User: The target is a bacterial IS200/IS605 family transposase.

Target sequence: MSETLSGAHTRWNIRYHLVWIVKYRKDLLFWPGVSECFCEVVRGIGERYGWVIDTMATDGNHVHVFMGAPPWYSPAEVVKVIKSLTAREIFRRFPQVKRELWGGEFWGDGYDVRTVGSEVTTAVIREYIKKQGQETQHKSYEQLRLF

Starting minibinder: DDRERMEEFAKDFLKAFLKFEAEGGSAEGKRRVEAVLNKHVKENPQLADEAREMHEIFMSIFYFIR

Modelled complex:
């Protein structure tokens, strides 16, 4: 039995844990609606590009995205697409963030990337990211209640 | 079995790491995380590569973010 693949029939199981930071380490992801906007855009990117968005969360000044992409996308390309499209939509919906961002960039340079191949490590990373998202959401509610 | 032993390590590790992170990366917290790694690897040397990789991943994340 032979498999002759035409086009992009490639099986892959590469998963990345990606982390990057808001420009100047500003806590802009705590501003109402910004984190939700980020996550919405990332999910849309996953659908458009065929990337599997496993788990993601934000904290005030950084994001975690645990995802898989076909091997012809480098981690650098993945991060570039997500940064570009999320920044564009965040600026569109929340122009007030520009008061904190004089250079017109929402995200700082660079990112941290780790490939994850083991099922146990994958599960731990997923759990960790979920806990980060729960803590961020709780902090946002507490800030709103104080107003 | 190796899967079960690695899962036991992962639970202990995540608990210790989350405390270390909540403390802002204290030296004592770092030592506790390392102690969890060392104990499990000593008891189950076959875990060493995967357990050390998990430790490196999480410590890299912490120091990148701080």
């Amino acid at each position: 039995m032979s498999e002759t693949l035409s086009g992009a029939h490639t099986r892959w199981n590469i998963r990345y844990h990606l982390v990057w930071i808001v420009k100047y380490r500003k806590d802009l992801l705590f501003w109402p609606g910004v984190s939700e906007c980020f996550c919405e855009v990332v999910r849309g990117i996953g659908e458009r590009y065929g990337w599997v968005i496993d788990t993601m969360a934000t904290d005030g000044n950084h994001v975690h995205v645990f995802m898989g992409a076909p091997p012809w996308y480098s981690p650098a390309e993945v991060v570039k697409v997500i940064k570009s499209l999320t920044a564009r939509e965040i600026f569109r919906r929340f122009p007030q963030v520009k008061r904190e961002l004089w250079g017109g960039e929402f995200w700082g340079d660079g990112y941290d990337v780790r490939t994850v191949g083991s099922e146990v490590t994958t599960a731990v990373i997923r759990e960790y990211i979920k806990k980060q998202g729960q803590e961020t959401q709780h902090k946002s509610y507490e800030q709103l209640r104080l107003f | 079995d190796d899967r079960e032993r690695m899962e036991e390590f992962a639970k202990d590790f995540l608990k210790a790491f989350l405390k270390f992170e909540a403390e802002g990366g204290s030296a004592e917290g770092k030592r506790r995380v390392e102690a969890v790694l060392n104990k499990h690897v000593k008891e189950n040397p076959q875990l060493a590569d995967e357990a050390r990789e998990m430790h490196e991943i999480f410590m890299s994340i912490f120091y990148f973010i701080r």

Expert: Every structure and binding outcome here comes from prediction, not measurement.

User: Does the swap Ala10Gly weaken or strengthen the binder's grip?

Expert: Neither; the predicted grip is essentially unchanged, so the starting design stays. Ala10 only grazes the target's Val120 and Val124, and glycine still grazes Val124, suggesting that the methyl group adds little.

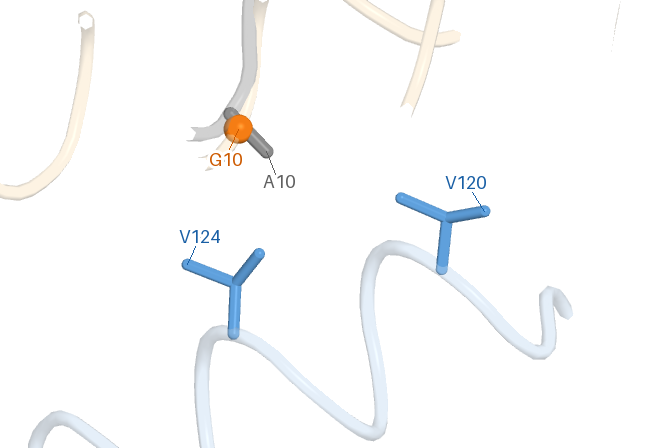
Ala10Gly near target Val120 and Val124, with the old side chain gray, the new one orange and target residues blue. These views use one predicted model apiece and draw its polar contacts as dashes; some don't hold up in repeat predictions, and the text doesn't count them.

User: Does Arg3Tyr weaken or strengthen binding?

Expert: Neither; computed binding is steady, and Arg3 stays. A salt bridge to target Glu119 gives way to packing against target Val120, which binder Glu7 stops touching. The exchange may simply balance out.

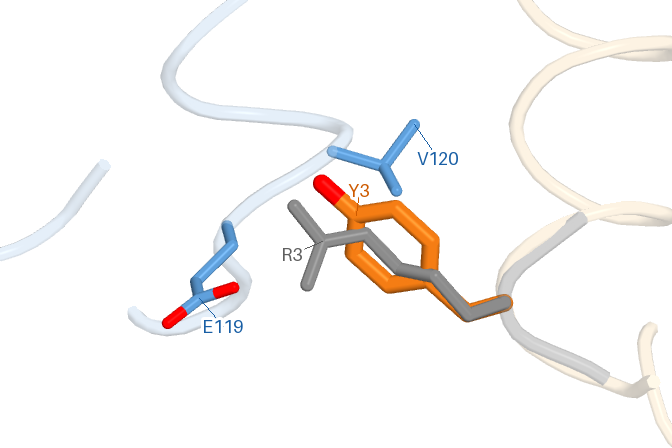
Arg3Tyr beside target Glu119 and Val120.

User: Would you expect Met6Phe to loosen the hold?

Expert: Yes, the modelled hold loosens, so Met6 stays. Both side chains rest against target Val120, and the contacts don't explain the loss.

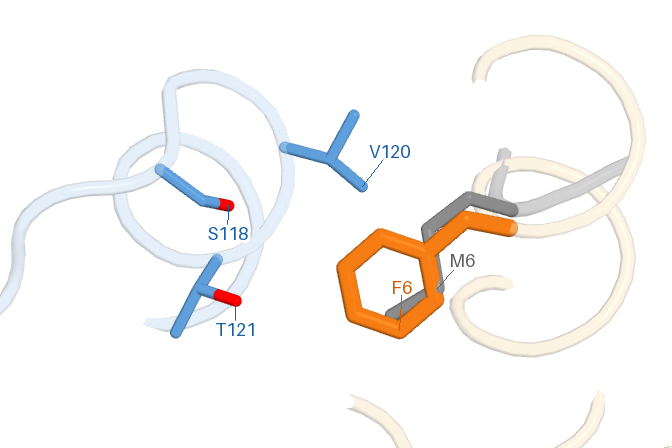
Met6Phe with target Ser118, Val120 and Thr121.

User: If the best design so far acquires Ala10Phe, which way does binding move?

Expert: Sharply downward in the prediction, so alanine stays. The ring reaches target Val124 and Glu127, but binder Glu7 loses target Val120 and binder Leu14 loses Val124. Bulk here probably pushes the binder's first helix out of place.

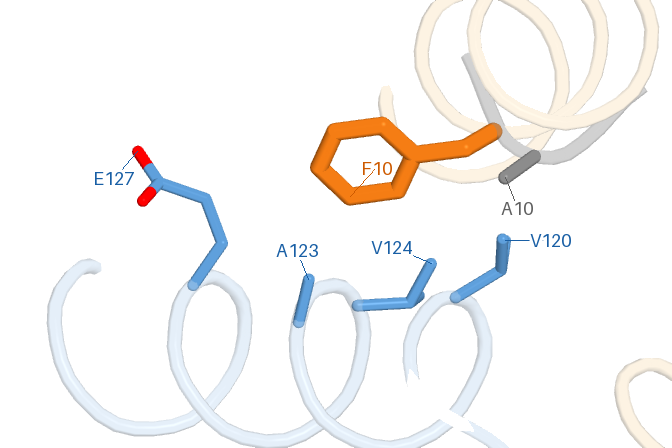
Ala10Phe among target Val120, Ala123, Val124 and Glu127.

User: Would you keep Phe17Tyr + Ile65Leu or drop it?

Expert: Keep it; predicted binding improves, making this the best design so far. Tyr17 lies against target Tyr128, as phenylalanine does. Leu65 retains target Val19 and His62 and the backbone hydrogen bond to Arg25, and adds Ile21. Binder Ile61 also gains Tyr128, although hydrogen bonds to the target from binder Glu21 and Phe64 are lost. Leucine may fit the hydrophobic strand surface better, but neither swap can be credited alone.

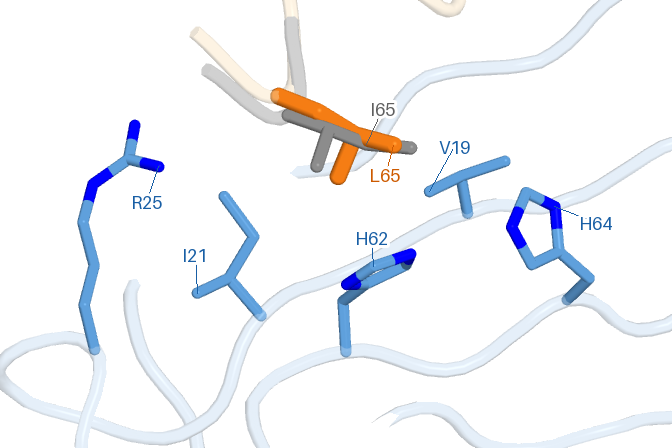
Ile65Leu with target Val19, Ile21, Arg25 and His62.

User: Is the Leu65Ser variant going to bind worse?

Expert: Yes, it is predicted to bind far worse, so Leu65 stays. Serine only brushes target Val19 and His62, losing Ile21 and the backbone bond to Arg25. It seems too small and polar to cover this patch.

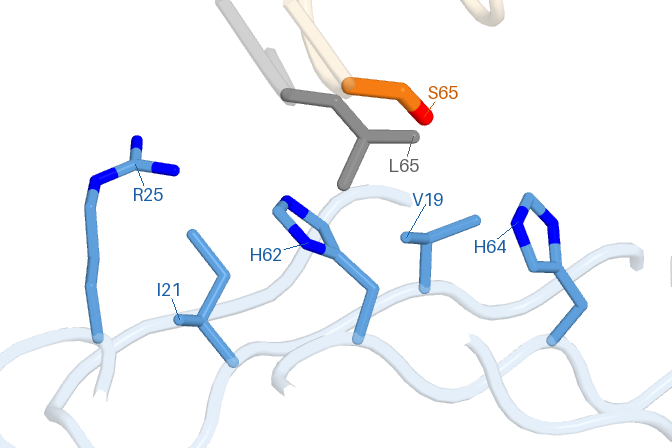
Leu65Ser with target Val19, Ile21, Arg25 and His62.

User: Does Glu7Trp + Glu50His weaken or strengthen the grip?

Expert: Neither; the modelled grip is about the same, and the pair isn't carried forward. Position 7 moves from target Val120 to Ala123, while position 50 trades hydrogen bonds with target Ser118 and Thr121 for contact with Val120. Binder Glu53 gains bonds to target Gly117 and Ser118, which may compensate.

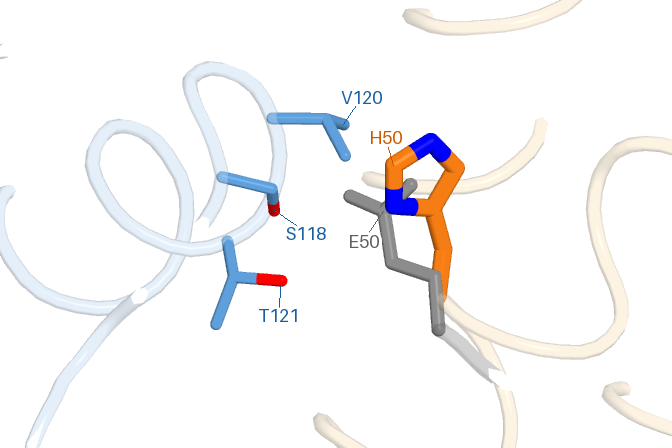
Glu50His near target Ser118, Val120 and Thr121.

User: Does Met6Phe + Leu65Asn weaken or strengthen binding?

Expert: It greatly weakens predicted binding and is dropped. Phe6 still meets target Val120. Asn65 hydrogen bonds to target His62 but gives up Val19 and Ile21. Met6Phe is unfavorable alone, so the blame may be shared, though asparagine, like serine, sacrifices hydrophobic packing.

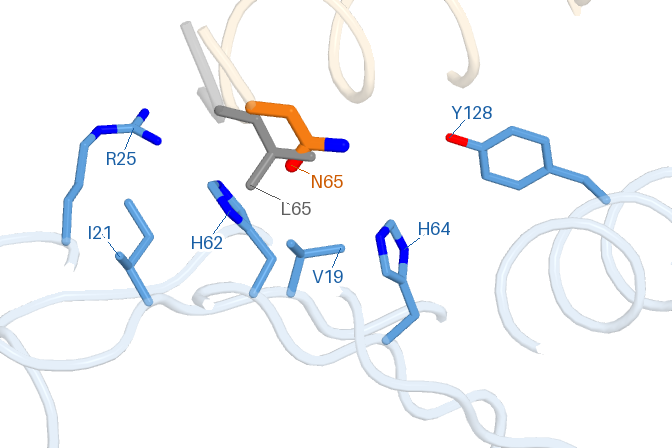
Leu65Asn with target Val19, Ile21, Arg25 and His62.

User: Would you expect Phe64Arg to loosen the hold?

Expert: Yes, the computed hold is much looser, so Phe64 stays. Its ring nestles against target Val19, Trp20, Ile21, Tyr111 and Asp112. Arginine keeps only Asp112, and their new salt bridge apparently cannot replace that broad, largely nonpolar contact.

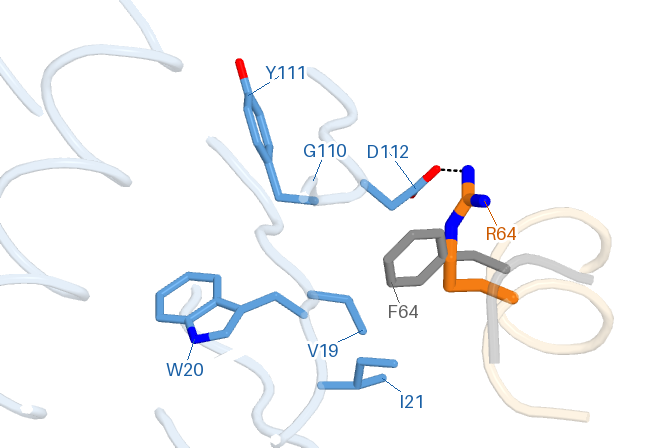
Phe64Arg among target Val19, Trp20, Ile21, Tyr111 and Asp112.

User: If the best design so far takes Phe64Val instead, where does binding go?

Expert: Far downward, by prediction, so it is rejected. Valine touches target Val19 and Asp112 and makes a backbone bond to Arg25, but misses Trp20, Ile21 and Tyr111. Binder Leu65 loses Ile21 too. Hydrophobicity without the ring's reach seems insufficient.

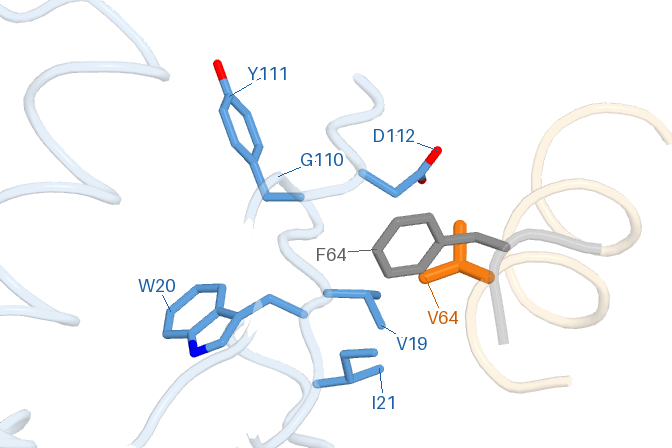
Phe64Val among target Val19, Trp20, Ile21, Tyr111 and Asp112.

User: Would you keep or drop Leu18Tyr + Ile57Thr?

Expert: Drop it; modelled binding suffers. Position 18 keeps target Tyr128 but loses Lys131, while position 57 still meets target Arg114. Binder Leu14 and Tyr17 both lose Tyr128, perhaps displaced by the larger Tyr18, but this trial doesn't separate the swaps.

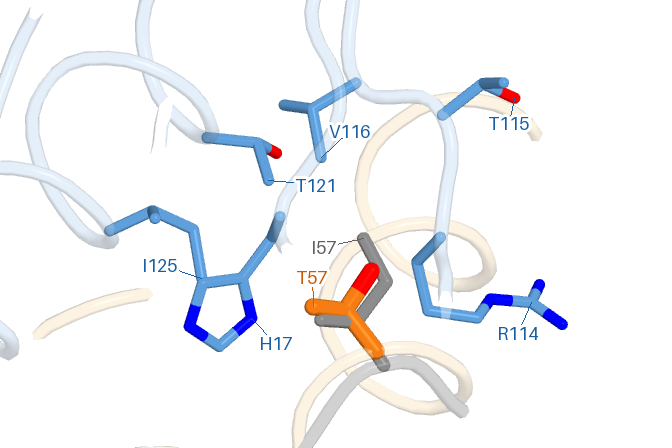
Ile57Thr near target Arg114, Val116 and Ile125.

User: Is the Glu21Gln variant going to bind worse?

Expert: No, it is predicted to bind better and becomes the best design so far. Glutamine keeps the hydrogen bond to target Tyr128, though it no longer packs against it. Elsewhere, binder Phe13 gains target Val124 and binder Leu14 gains target Lys131. A neutral amide may let the first helix settle more favorably, but the local contacts don't establish why.

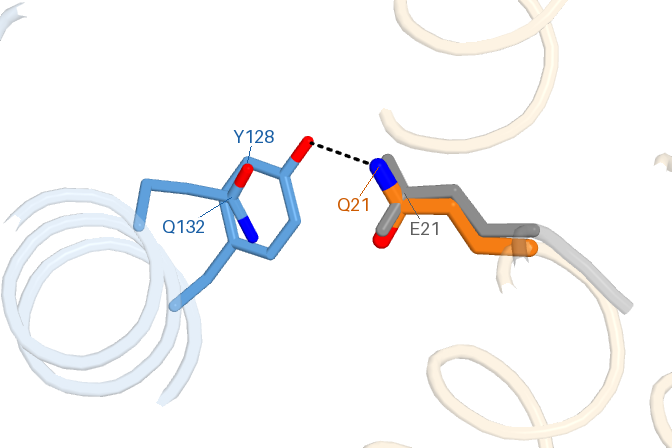
Glu21Gln beside target Tyr128 and Gln132.

User: Does Glu53Pro weaken or strengthen the grip?

Expert: It weakens the predicted grip severely, so Glu53 stays. Glutamate hydrogen bonds to the target backbone at Gly117 and Ser118 and to the Ser118 and Thr121 side chains. Proline makes no lasting contact and probably also distorts the binder's third helix.

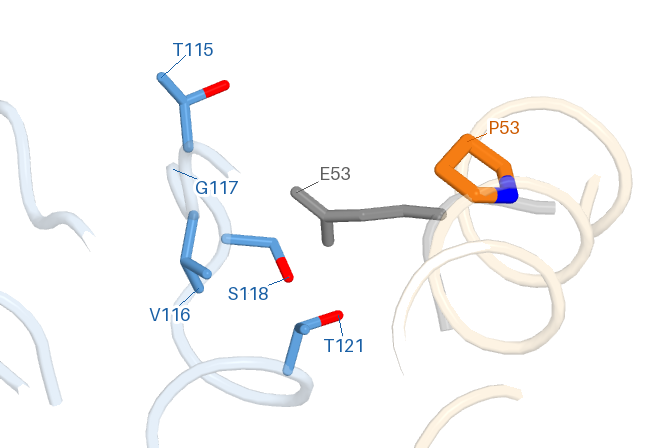
Glu53Pro near target Gly117, Ser118 and Thr121.

User: Does Met6Val weaken or strengthen binding?

Expert: Neither; expected binding holds level, and Met6 remains. Valine also rests on target Val120. Given the phenylalanine trial, this position seems to suit aliphatic side chains better than a rigid ring.

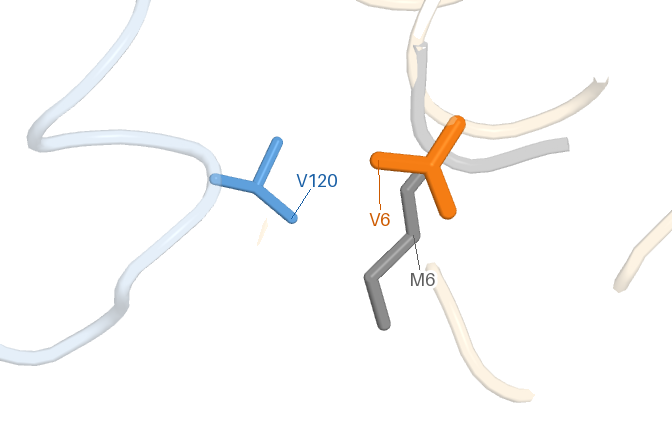
Met6Val beside target Val120.

User: Would you expect Glu50Tyr + Phe64Asn to loosen the hold?

Expert: Yes, drastically in the prediction, so both are dropped. The variant cannot be placed reliably on the target, leaving its contacts unknown. Losing the Phe64 ring is a plausible cause, though changing Glu50, which touches target Val120, may contribute.

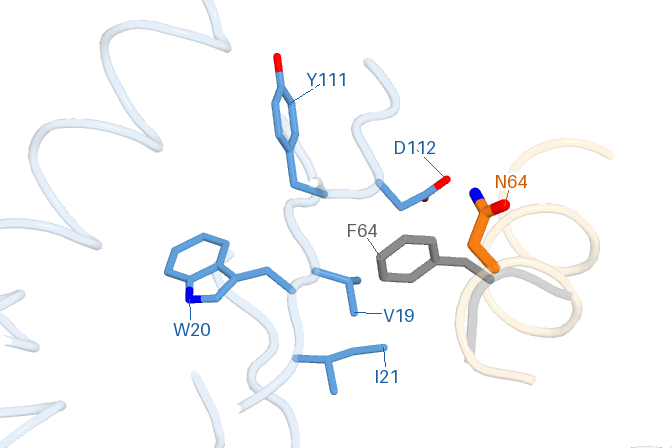
Phe64Asn laid onto the earlier design's pose, near target Val19, Trp20 and Tyr111.

User: If the best design so far acquires Leu14Lys + Phe58Ile, which way does binding move?

Expert: Steeply downward, as modelled, so neither is kept. Leu14 lies along target Val124, Glu127, Tyr128 and Lys131; lysine loses that packing and brings a like charge near Lys131. Phe58 covers target Val124, Ile125 and Tyr128, whereas isoleucine scarcely reaches Ile125. Repulsion and lost packing could both matter.

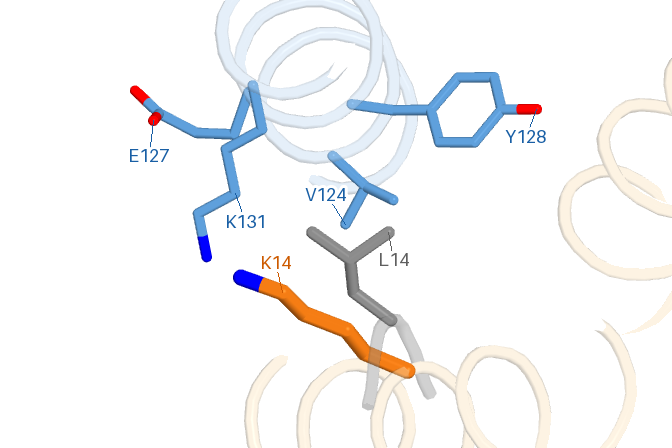
Leu14Lys with target Val124, Glu127, Tyr128 and Lys131.

User: Would you keep Ala10Glu + Phe64Ile?

Expert: Drop it; computed binding suffers badly. Glu10 presses more closely on target Val120 and Val124, putting a charge against nonpolar side chains. Of the ring's partners, Ile64 retains only target Asp112. Either swap could hurt, and the second echoes the valine trial at position 64.

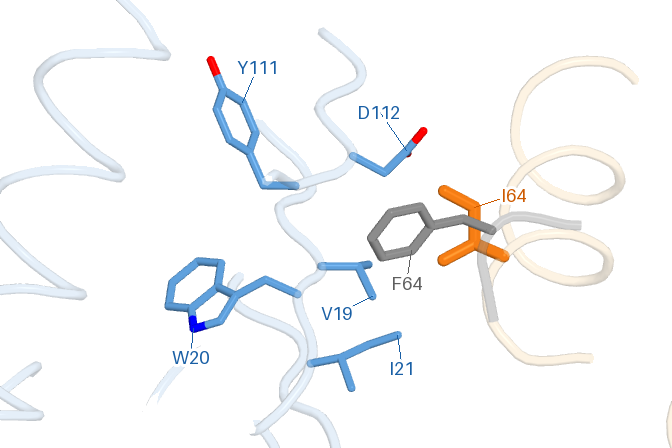
Phe64Ile among target Val19, Trp20, Ile21, Tyr111 and Asp112.

User: Is Ile61Tyr + Phe64Val going to bind worse?

Expert: Yes, far worse by prediction, and it is discarded. No trustworthy arrangement emerges, so whether Tyr61 keeps isoleucine's contacts with target His17 and Tyr128 is unknown. Phe64Val is already very costly alone, leaving tyrosine's effect unclear.

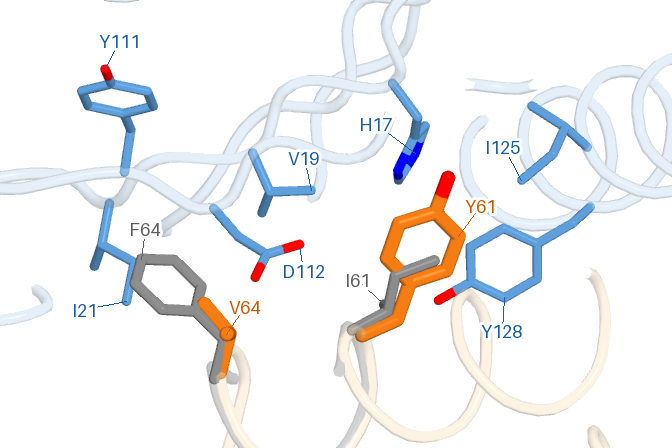
Ile61Tyr + Phe64Val laid onto the earlier design's pose, near target His17, Val19, Tyr111 and Tyr128.

User: Does Glu50Leu + Ser60Tyr weaken or strengthen the grip?

Expert: It greatly weakens the modelled grip and is dropped. Leu50 touches target Val120, as glutamate does. Ser60 hydrogen bonds to target Asp112 and Arg114, but tyrosine keeps only Asp112, and binder Gln21 loses its bond to target Tyr128. The ring may crowd a tight site, though neither swap is isolated.

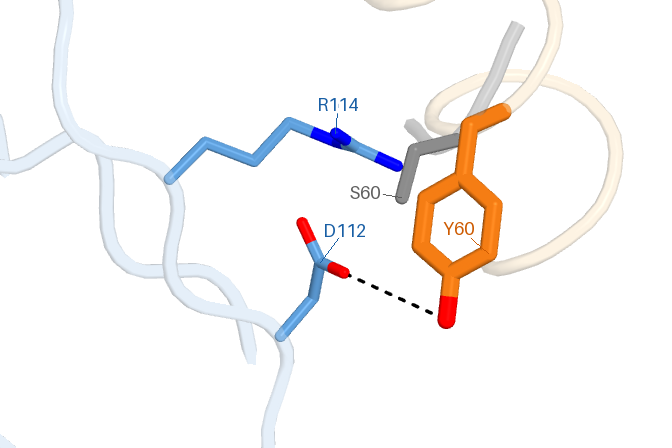
Ser60Tyr beside target Asp112 and Arg114.

User: Which design is best overall?

Expert: The one carrying Phe17Tyr + Glu21Gln + Ile65Leu, which has a confidently modelled interface and is predicted to bind far better than the start.

Final sequence: DDRERMEEFAKDFLKAYLKFQAEGGSAEGKRRVEAVLNKHVKENPQLADEAREMHEIFMSIFYFLR

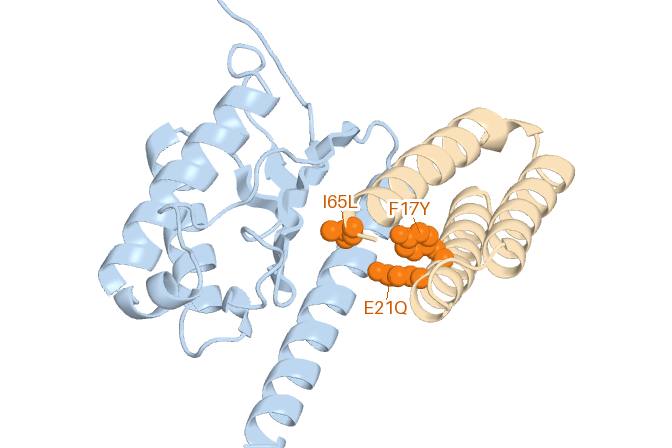
The final complex, with the target pale blue, the binder pale orange and the side chains changed from the start as orange spheres.

User: What does this target want from a binder?

Expert: The predictions favor hydrophobic coverage of two areas. Around the target's Val19, Trp20 and Ile21, they favor an aromatic ring at binder position 64, where every replacement design fares far worse, and a leucine-like side chain at 65. Along the target helix from Val120 to Lys131, binder Leu14, Tyr17, Leu18, Met54 and Phe58 supply much of the packing, though their separate contributions are untested.

Among polar residues, they favor binder Glu53 bonding to the target's Gly117 and Ser118 loop, neutral Gln21 bonding to target Tyr128, and probably a small Ser60 beside target Asp112 and Arg114.

They also favor keeping binder position 10 small and position 6 aliphatic, while avoiding proline at 53, small polar residues at 65 and, more tentatively, a positive charge at 14.